The target is a bacterial HicA family toxin from a type II toxin-antitoxin system.

Target sequence: MMIPKNLSGPELLKILAPFGYEVVRQKGSHIRIKTNRNGSHSETIPNHKPLREGTLHKILKNIADHFGMKKQDLEKLLFDNK

Starting antibody Fv, numbered sequentially along each chain: VH: QVQLVQSGAEVKKPGSSVKVSCKASGGRVVNYHISWVRQAPGQGLEWMGWILPFARLTNYAQKFQGRVIITADESSNTAYMELNSLKSEDTAVYYCAKTPENREGEPPLSGSMLLEIWGQGTMVTVSS VL: DIVLTQTPLSLPVSLGDQASISCRSSQSLLDSDGNTYLHWYLQKPGQSPKLLIYKVSNRFSGVPDRFSGSGSGTDFTLKISRVEAEDLGVYFCSQRDEDYRLTFGAGTKLELK

Co-folded model of the target and the binder:
């Protein structure tokens, strides 16, 4: 899967909107987002560009785990069908 | 409280198709992780596939790939399972089932693929 | 697909007996995340299946403590310390694999002698 190298926190948030994530709090350079789809799940996204690759993969892993899906399938949904 | 209510029993001829419905109440089907499982008379459980409706993402058991179509309709709050090219061995009770919804501050259970809430089952009989 | 083999297929008991049901998988169920996604269900006559045990040994809400699960790798066991009439029915083990696909064992029927 090809993950954009220059993805910002705000851009990731926009891509995650179909998964029901909305901002619930912003503190300094961090954005707290929450979904109520498949129950409740929150993540913290750095508000800068680019997101570190390790941070991005961890965020995507946590989201995929929440939705009961393979991380690679989540990546396809988010980045390949644009 | 979430409940899943399925459509009524069906009698079908070989070669035809069946579409079983699974209507949610107490919540929105678009937000659920829904599996379909069948059980032939006197036999065990057989997972057919799941859907994550808002993403239109499906995952099918290899045995049913090409014959099963799982869908959901947000406006009717209903998930569907369609099985094509029916054979007598497809005679079974068909269940929809939902994984637990994750709670804030607790480890996610949906990744475990637990089937917590089940519909009442739909008998599909395939006979000439 | 991962195959789950349950033994015995039928387990006659008297009420108050201890019962033990085996589930063996065709390959290790230890996931790369360190978890083992092996679950147990009970289906009573005329009813939908009901979740009992998840991730090998965790009792689901409302499940009596006479039910316990154990095992690792490819070998798993469900035990009932004192069988009650409400425990009669068919027990299924289940697993999810790394692709989030599920399989079930063939079931073990717990029935009165």
């Amino acid at each position: 899967m090809m993950i954009p190298k220059n993805l910002s926190g705000p851009e990731l948030l926009k891509i995650l909107a179909p998964f029901g994530y909305e901002v619930v709090r912003q503190k300094g350079s961090h954005i707290r987002i929450k979904t109520n789809r498949n129950g409740s799940h929150s993540e913290t996204i750095p508000n800068h560009k680019p997101l570190r690759e390790g941070t991005l993969h961890k965020i995507l892993k946590n989201i995929a785990d929440h939705f009961g899906m393979k991380k690679q399938d989540l990546e396809k949904l988010l980045f390949d069908n644009k | 409280q979430v409940q899943l209510v399925q459509s009524g029993a069906e009698v079908k001829k070989p070669g035809s198709s069946v579409k079983v419905s699974c209507k949610a109440s107490g919540g929105r089907v678009v937000n659920y992780h829904i599996s379909w499982v069948r059980q032939a008379p006197g036999q065990g459980l057989e997972w057919m596939g799941w859907i994550l409706p808002f993403a239109r993402l499906t995952n099918y058991a290899q045995k049913f790939q090409g014959r099963v179509i799982i869908t959901a309709d947000e406006s009717s709050n209903t998930a569907y399972m369609e099985l094509n090219s029916l054979k007598s061995e497809d005679t079974a009770v068909y269940y929809c089932a939902k994984t637990p919804e994750n709670r804030e501050g607790e480890p996610p259970l949906s990744g475990s693929m637990l089937l917590e809430i089940w519909g009442q089952g739909t008998m599909v009989t395939v006979s000439s | 697909d991962i195959v789950l083999t349950q033994t015995p297929l039928s387990l006659p008991v008297s009420l108050g007996d201890q019962a033990s049901i085996s589930c063996r998988s065709s390959q290790s169920l230890l996931d790369s995340d360190g978890n083992t996604y092996l679950h147990w269900y009970l289906q009573k006559p005329g009813q939908s299946p009901k979740l009992l045990i998840y991730k090998v040994s965790n009792r689901f809400s409302g499940v009596p403590d006479r039910f316990s699960g154990s095992g690792s790798g490819t070998d798993f066991t469900l035990k009932i310390s004192r069988v009650e009439a409400e425990d009669l029915g068919v027990y299924f083990c289940s697993q999810r694999d790394e692709d989030y696909r599920l399989t079930f064992g063939a079931g073990t029927k717990l029935e009165l002698k």

All structures and binding effects here are predicted, not measured, and may be mistaken.

## Trial 1: heavy N102F

Problem: What does heavy N102F, in CDR-H3, do to the starting design?

Solution: Predicted affinity is about the same, so the start remains the working design. Asparagine pairs its backbone with target N38 and S40 and hydrogen-bonds to target H66, whereas phenylalanine only rests against S40. New hydrogen bonds from heavy S110 to target H66 and light Y100 to target D65 may offset the loss.

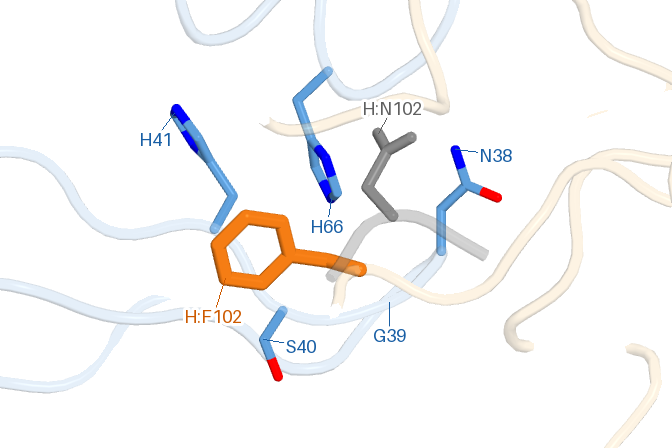
Heavy N102F near target N38, S40 and H66, with the old side chain gray, the new one orange and target residues blue. Throughout, dashed lines are the polar contacts of just the one model drawn; the discussion ignores those that don't recur across predictions.

## Trial 2: heavy L52I and F54V

Problem: How does CDR-H2 respond to heavy L52I with F54V?

Solution: The pair ranks about level and is not kept. Heavy 52 trades target F67 for M69, while valine at heavy 54 still meets target F19, R37 and F67. This largely nonpolar patch seems to accept more than one hydrophobic shape.

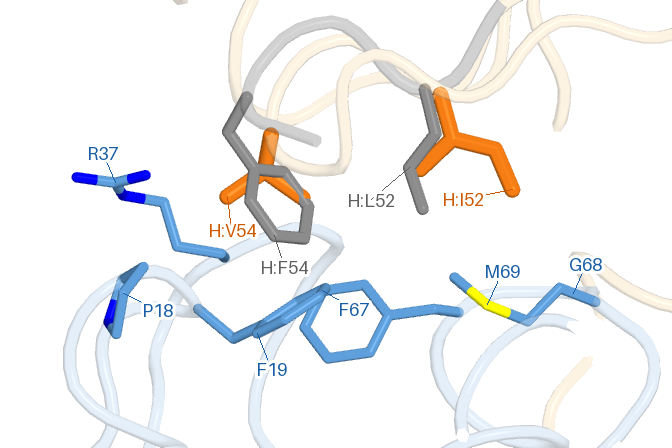
Heavy L52I and F54V beside target F19, R37, F67 and M69.

## Trial 3: heavy N31D and M113L

Problem: What follows from heavy N31D in CDR-H1 and M113L in CDR-H3?

Solution: Predicted affinity increases, and both mutations enter the working design. Aspartate keeps the asparagine's packing against target R37 and backbone bond to target N38, and its negative charge adds a salt bridge to R37. Leucine sits against target G68, which methionine only grazed. Either change could account for the gain.

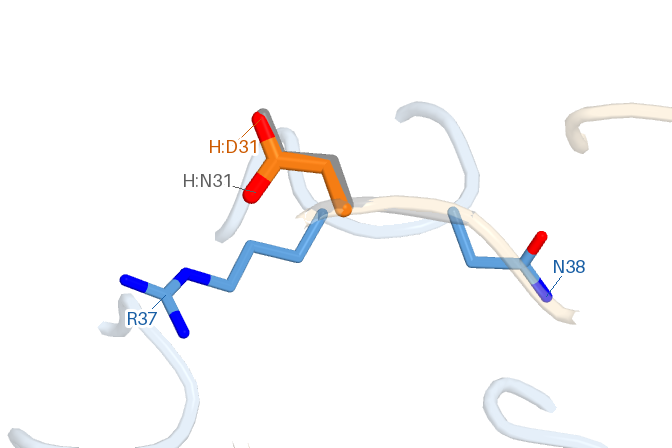
Heavy N31D beside target R37 and N38.

## Trial 4: heavy L52Y

Problem: What happens with heavy L52Y, an aromatic for an aliphatic residue in CDR-H2?

Solution: Computed binding goes down, so leucine stays. Tyrosine keeps the contact with target F67, reaches M69 and hydrogen-bonds to N38, and CDR-H3 gains contacts too. However, heavy D31 loses its packing on target R37 and backbone bond to N38, and heavy E101 slips off N38. The larger ring may disturb how neighboring loops sit.

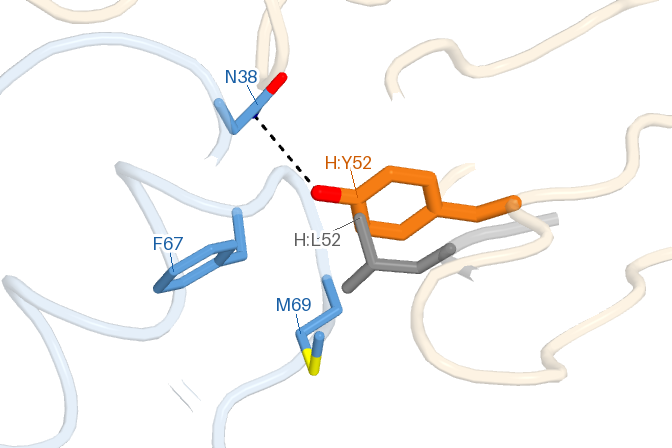
Heavy L52Y with target N38, F67 and M69.

## Trial 5: light Y100F

Problem: What is the effect of light Y100F, which removes a hydroxyl from CDR-L3?

Solution: Predicted affinity is essentially unchanged, and tyrosine is retained. Both rings lie against target G68, M69 and K70, suggesting that the hydroxyl adds little at this stage.

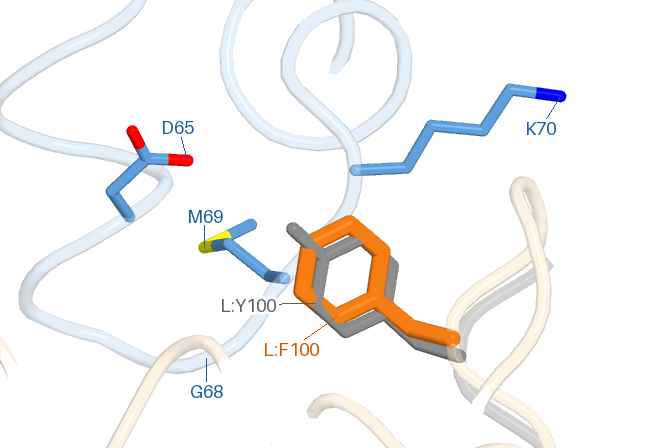
Light Y100F against target G68, M69 and K70.

## Trial 6: heavy N102G

Problem: How does the design fare with heavy N102G, which removes that side chain?

Solution: Predicted affinity is much higher, and glycine joins the working design. The contacts with target H66 go, but the backbone bonds to target N38 and S40 remain, and light D33 gains a salt bridge to target K61. Glycine's small size and flexibility may let CDR-H3 settle better along the target loop.

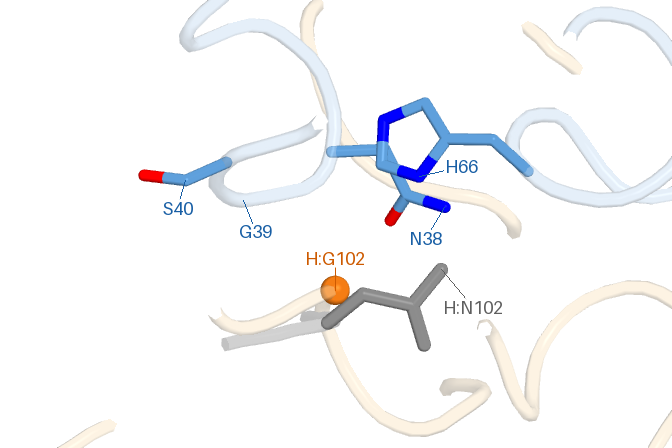
Heavy N102G near target N38, S40 and H66.

## Trial 7: heavy G102S and light Y100V

Problem: What comes of pairing heavy G102S with light Y100V?

Solution: The combination ranks worse and is dropped. Serine preserves the backbone bonds to target N38 and S40. Valine still meets target M69 and K70, but lacks the tyrosine's packing on G68 and the hydrogen bond it now makes to D65. Heavy L113 also leaves target G68. Poorer coverage of that glycine is a plausible cause, though serine may contribute.

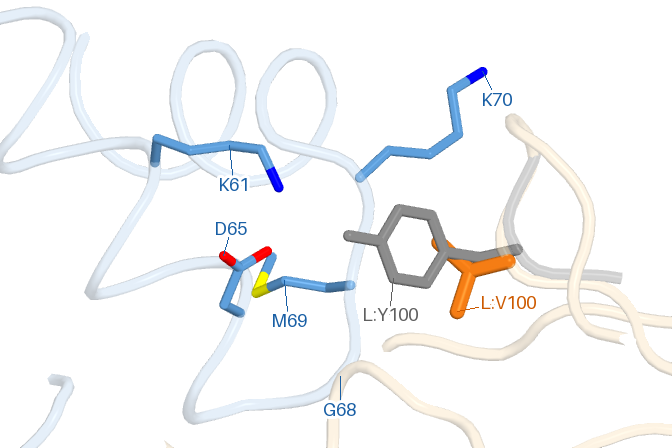
Light Y100V near target D65, G68, M69 and K70.

## Trial 8: heavy V30I

Problem: What does heavy V30I, a slightly longer side chain in CDR-H1, change?

Solution: Computed binding holds steady, and valine stays. It has no consistent target contact, and isoleucine only brushes target R37, so the position appears peripheral.

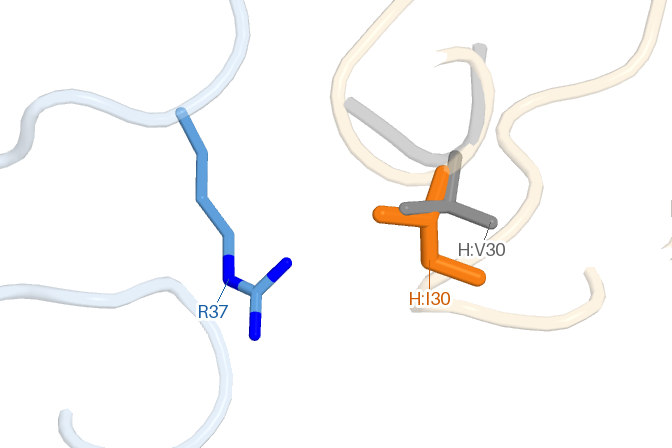
Heavy V30I near target R37.

## Trial 9: heavy H33N, T99L and S110A

Problem: How does heavy H33N in CDR-H1 combine with T99L and S110A in CDR-H3?

Solution: Together they are predicted to improve binding, and all are carried forward. Histidine packs on target G68 and bonds to its backbone, while the asparagine amide bonds to the backbone of both F67 and G68. Leucine lightly touches target N38, F67 and G68, where threonine only grazed N38. Alanine gives up serine's hydrogen bonds to target N38 and H66.

Target N38 gains packing from heavy Y32 and a bond from the heavy P100 backbone, while losing its backbone bond to heavy D31. The fit around N38 may be better overall, but no single mutation can be credited.

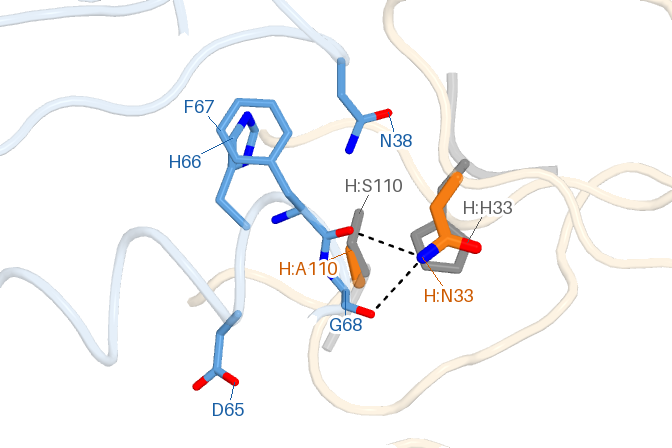
Heavy H33N and S110A around target N38, H66, F67 and G68.

## Trial 10: heavy D31P, heavy L99N and light D33S

Problem: What results from heavy D31P and L99N together with light D33S in CDR-L1?

Solution: Predicted affinity decreases sharply, and none is kept. Removing the aspartates breaks the salt bridges to target R37 and K61. Proline still packs on R37, and heavy 31, 33 and 99 form bonds to target N38, but heavy N33 releases the backbone of target F67 and G68. The new bonds apparently cannot replace these losses.

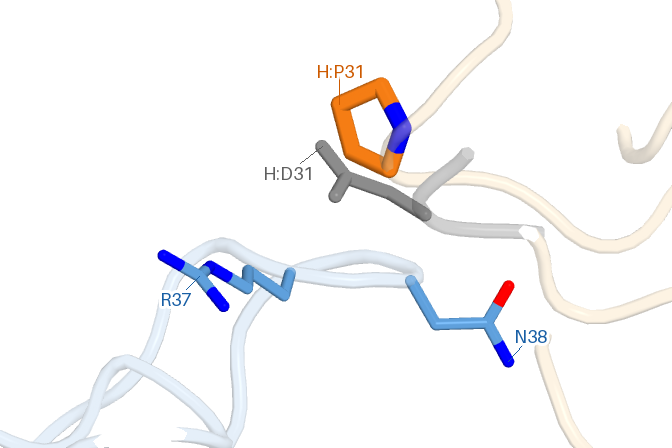
Heavy D31P beside target R37 and N38.

## Trial 11: heavy G102Y and light D33A

Problem: Where do heavy G102Y and light D33A leave the design?

Solution: It ranks far worse, so both are discarded. Tyrosine leans on target S40 without glycine's backbone bonds to N38 and S40, and heavy P100 and E101 lose their hold on target N38. Alanine gives up the salt bridge to target K61. A bulky ring probably displaces CDR-H3, though its effect cannot be separated from the lost charge.

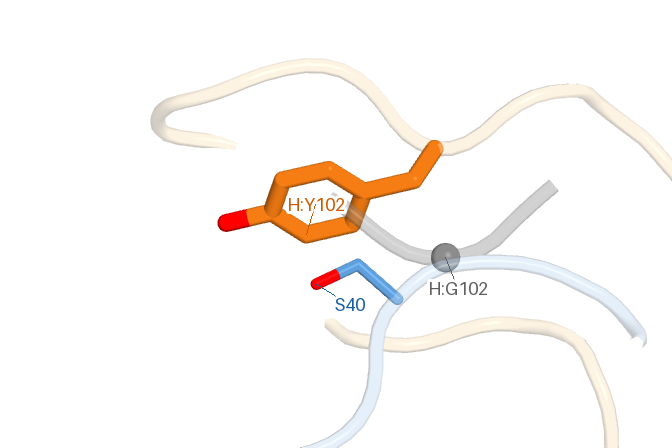
Heavy G102Y by target S40, with the old binder laid onto the new pose.

## Trial 12: light Y37N

Problem: What does light Y37N, a smaller polar residue in CDR-L1, do?

Solution: Predicted affinity is similar, and the working design is unchanged. Tyrosine only skims target K61, and asparagine makes no lasting contact. K61 loses packing from light D33 but gains a hydrogen bond from light Y100, perhaps an even exchange.

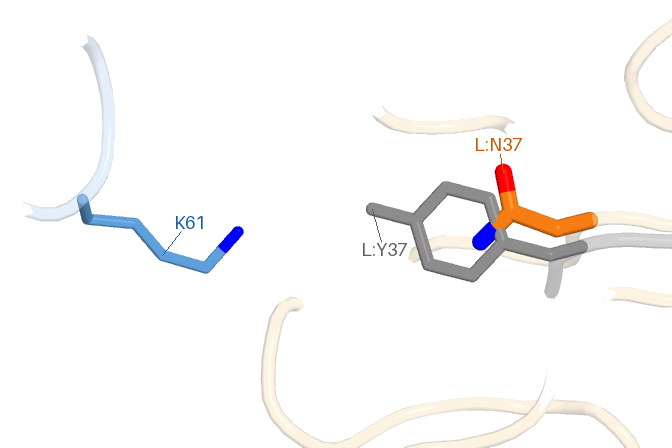
Light Y37N near target K61.

## Trial 13: heavy A110N, light D99W and light Y100W

Problem: How does heavy A110N fare alongside light D99W and Y100W in CDR-L3?

Solution: The set ranks about the same and is not adopted. Asparagine bonds to the backbone of target D65 and H66, where alanine only made light contact. The tryptophans give up the salt bridge to target K70, the bond to D65 and packing on G68, although light W100 still covers M69 and K70. Asparagine's bonds and a new one from the light E98 backbone to target K70 may compensate.

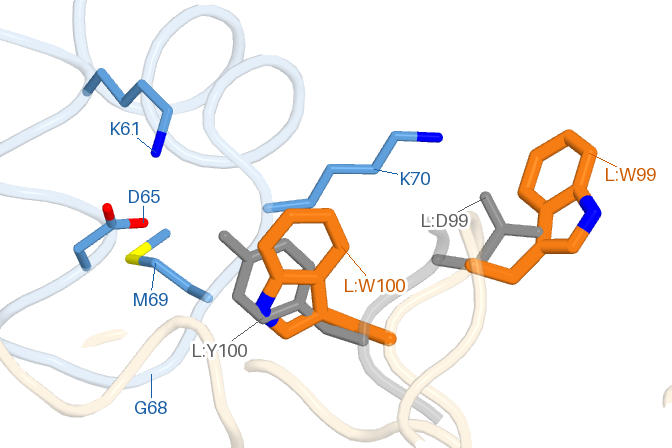
Light D99W and Y100W near target D65, G68, M69 and K70.

## Trial 14: heavy L52Y, heavy F54I and light E98D

Problem: What happens when heavy L52Y comes with heavy F54I and light E98D?

Solution: Computed binding goes down steeply, and the mutations are rejected. Tyrosine adds a bond to the backbone of target F67, isoleucine keeps the phenylalanine's partners, and light 98 only grazes target K70 either way. Yet heavy N33 loses its bond to target F67, heavy W50 leaves M69, and heavy P100 releases N38. Tyrosine may again be unsettling its neighbors, though the others could add to the drop.

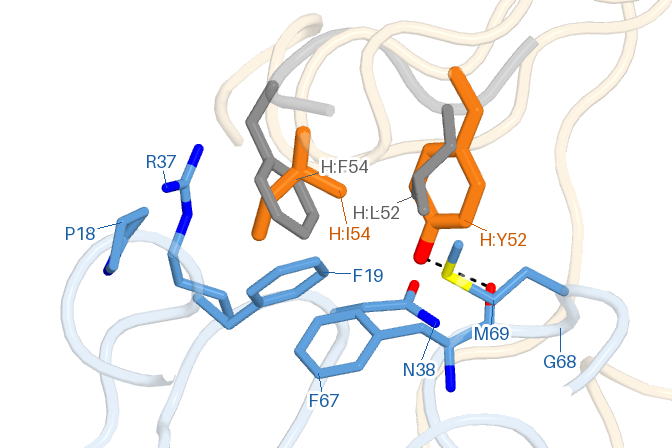
Heavy L52Y and F54I beside target F19, R37, F67 and M69.

## Trial 15: heavy L52Y, A55M and A110Y

Problem: What is the effect of heavy L52Y, A55M and A110Y, all larger side chains?

Solution: They are predicted to impair binding severely, and none is retained. Beforehand, heavy L52 packs on target F67, heavy A55 just reaches target L77, and heavy A110 lies lightly against target N38, D65, H66 and G68. The variant has no reliably modelled placement, so contacts cannot explain the result, and crowding is only a guess.

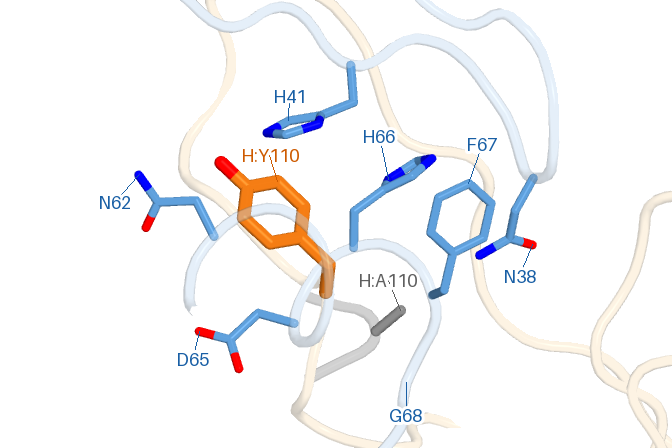
Heavy A110Y with target N38, D65, H66 and G68.

## Trial 16: heavy L99F and A110G

Problem: How does CDR-H3 take heavy L99F with A110G?

Solution: Predicted affinity is lower, so leucine and alanine stay. Phenylalanine packs more fully on target N38, F67 and G68, and glycine trades alanine's light contacts for a backbone bond to target D65. Meanwhile, heavy N33 loses its bond to target F67, heavy W50 its packing on M69, and light Y100 its bond to D65. The local gains seem to cost more nearby.

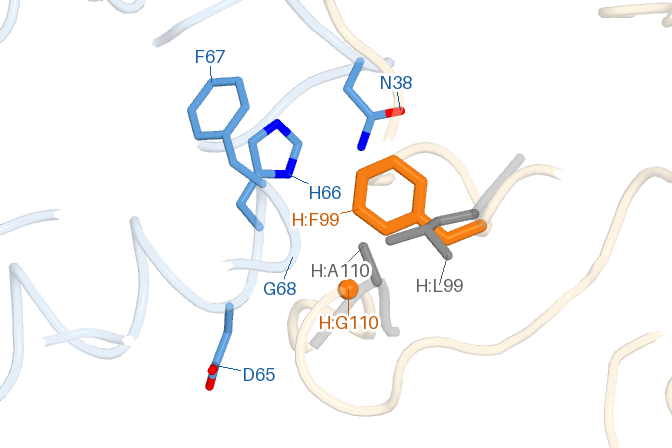
Heavy L99F and A110G around target N38, D65, F67 and G68.

## Trial 17: heavy F54Y and G111L

Problem: What do heavy F54Y in CDR-H2 and G111L in CDR-H3 do together?

Solution: The pair ranks much worse and is set aside. Tyrosine keeps the contacts with target F19, R37 and F67. Leucine replaces glycine's backbone bond to target D65 with packing on D65, G68 and M69, while heavy N33 lets go of target F67 and G68 and heavy Y32 leaves N38. Leucine may wedge the surfaces apart, though the added hydroxyl could also matter.

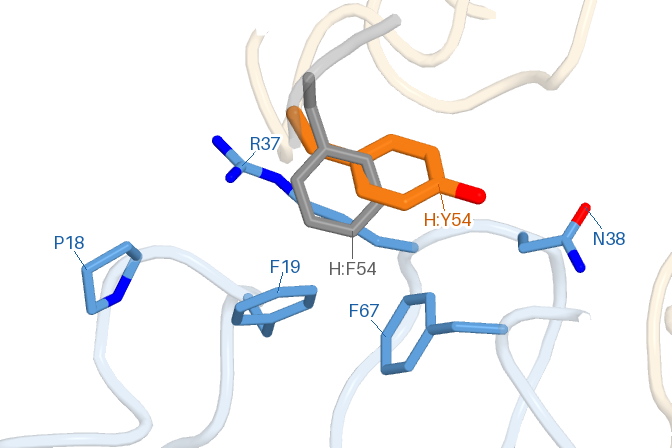
Heavy F54Y beside target F19, R37 and F67.

## The final design

The best design is that of trial 9, carrying heavy N31D, H33N, T99L, N102G, S110A and M113L. It ranks far better than the start, and its interface is predicted with confidence.

Final sequence: VH: QVQLVQSGAEVKKPGSSVKVSCKASGGRVVDYNISWVRQAPGQGLEWMGWILPFARLTNYAQKFQGRVIITADESSNTAYMELNSLKSEDTAVYYCAKLPEGREGEPPLAGSLLLEIWGQGTMVTVSS VL: DIVLTQTPLSLPVSLGDQASISCRSSQSLLDSDGNTYLHWYLQKPGQSPKLLIYKVSNRFSGVPDRFSGSGSGTDFTLKISRVEAEDLGVYFCSQRDEDYRLTFGAGTKLELK

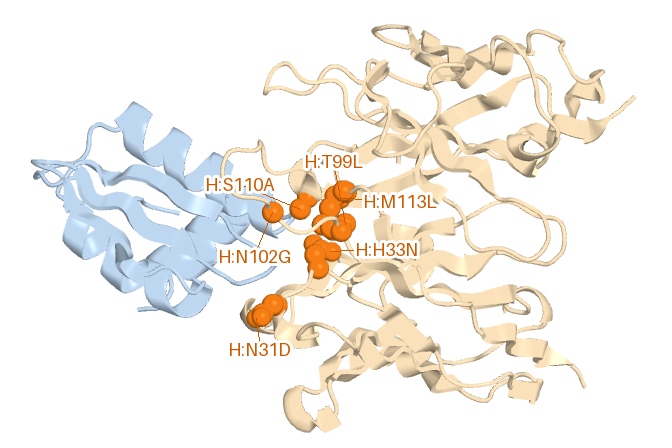
The final complex, with the target pale blue, the binder pale orange and side chains that differ from the start as orange spheres.

## What this target wants

The predictions favor close backbone contact with the target's R37 to S40 loop and D65 to K70 stretch. Glycine at heavy 102, which pairs with target N38 and S40, has the clearest support. Evidence from combined mutations also favors glycine at heavy 111 against target D65, and asparagine at heavy 33 for the backbone of target F67 and G68.

Hydrophobic residues at heavy 50, 52, 54 and 57 cover target F19, F67 and M69, while heavy L113 and an aromatic ring at light 100 cover target G68. Acidic residues suit the surrounding positive charges: heavy D31 for target R37, heavy E104 for R32, light D33 for K61 and, apparently more dispensable, light D99 for K70.

The predictions argue against tyrosine at heavy 52 and, less directly, against bulky side chains at heavy 102, 110 and 111, phenylalanine at heavy 99, or removing the aspartates at heavy 31 and light 33. Extra contacts tend not to raise predicted affinity when they cost existing backbone hydrogen bonds.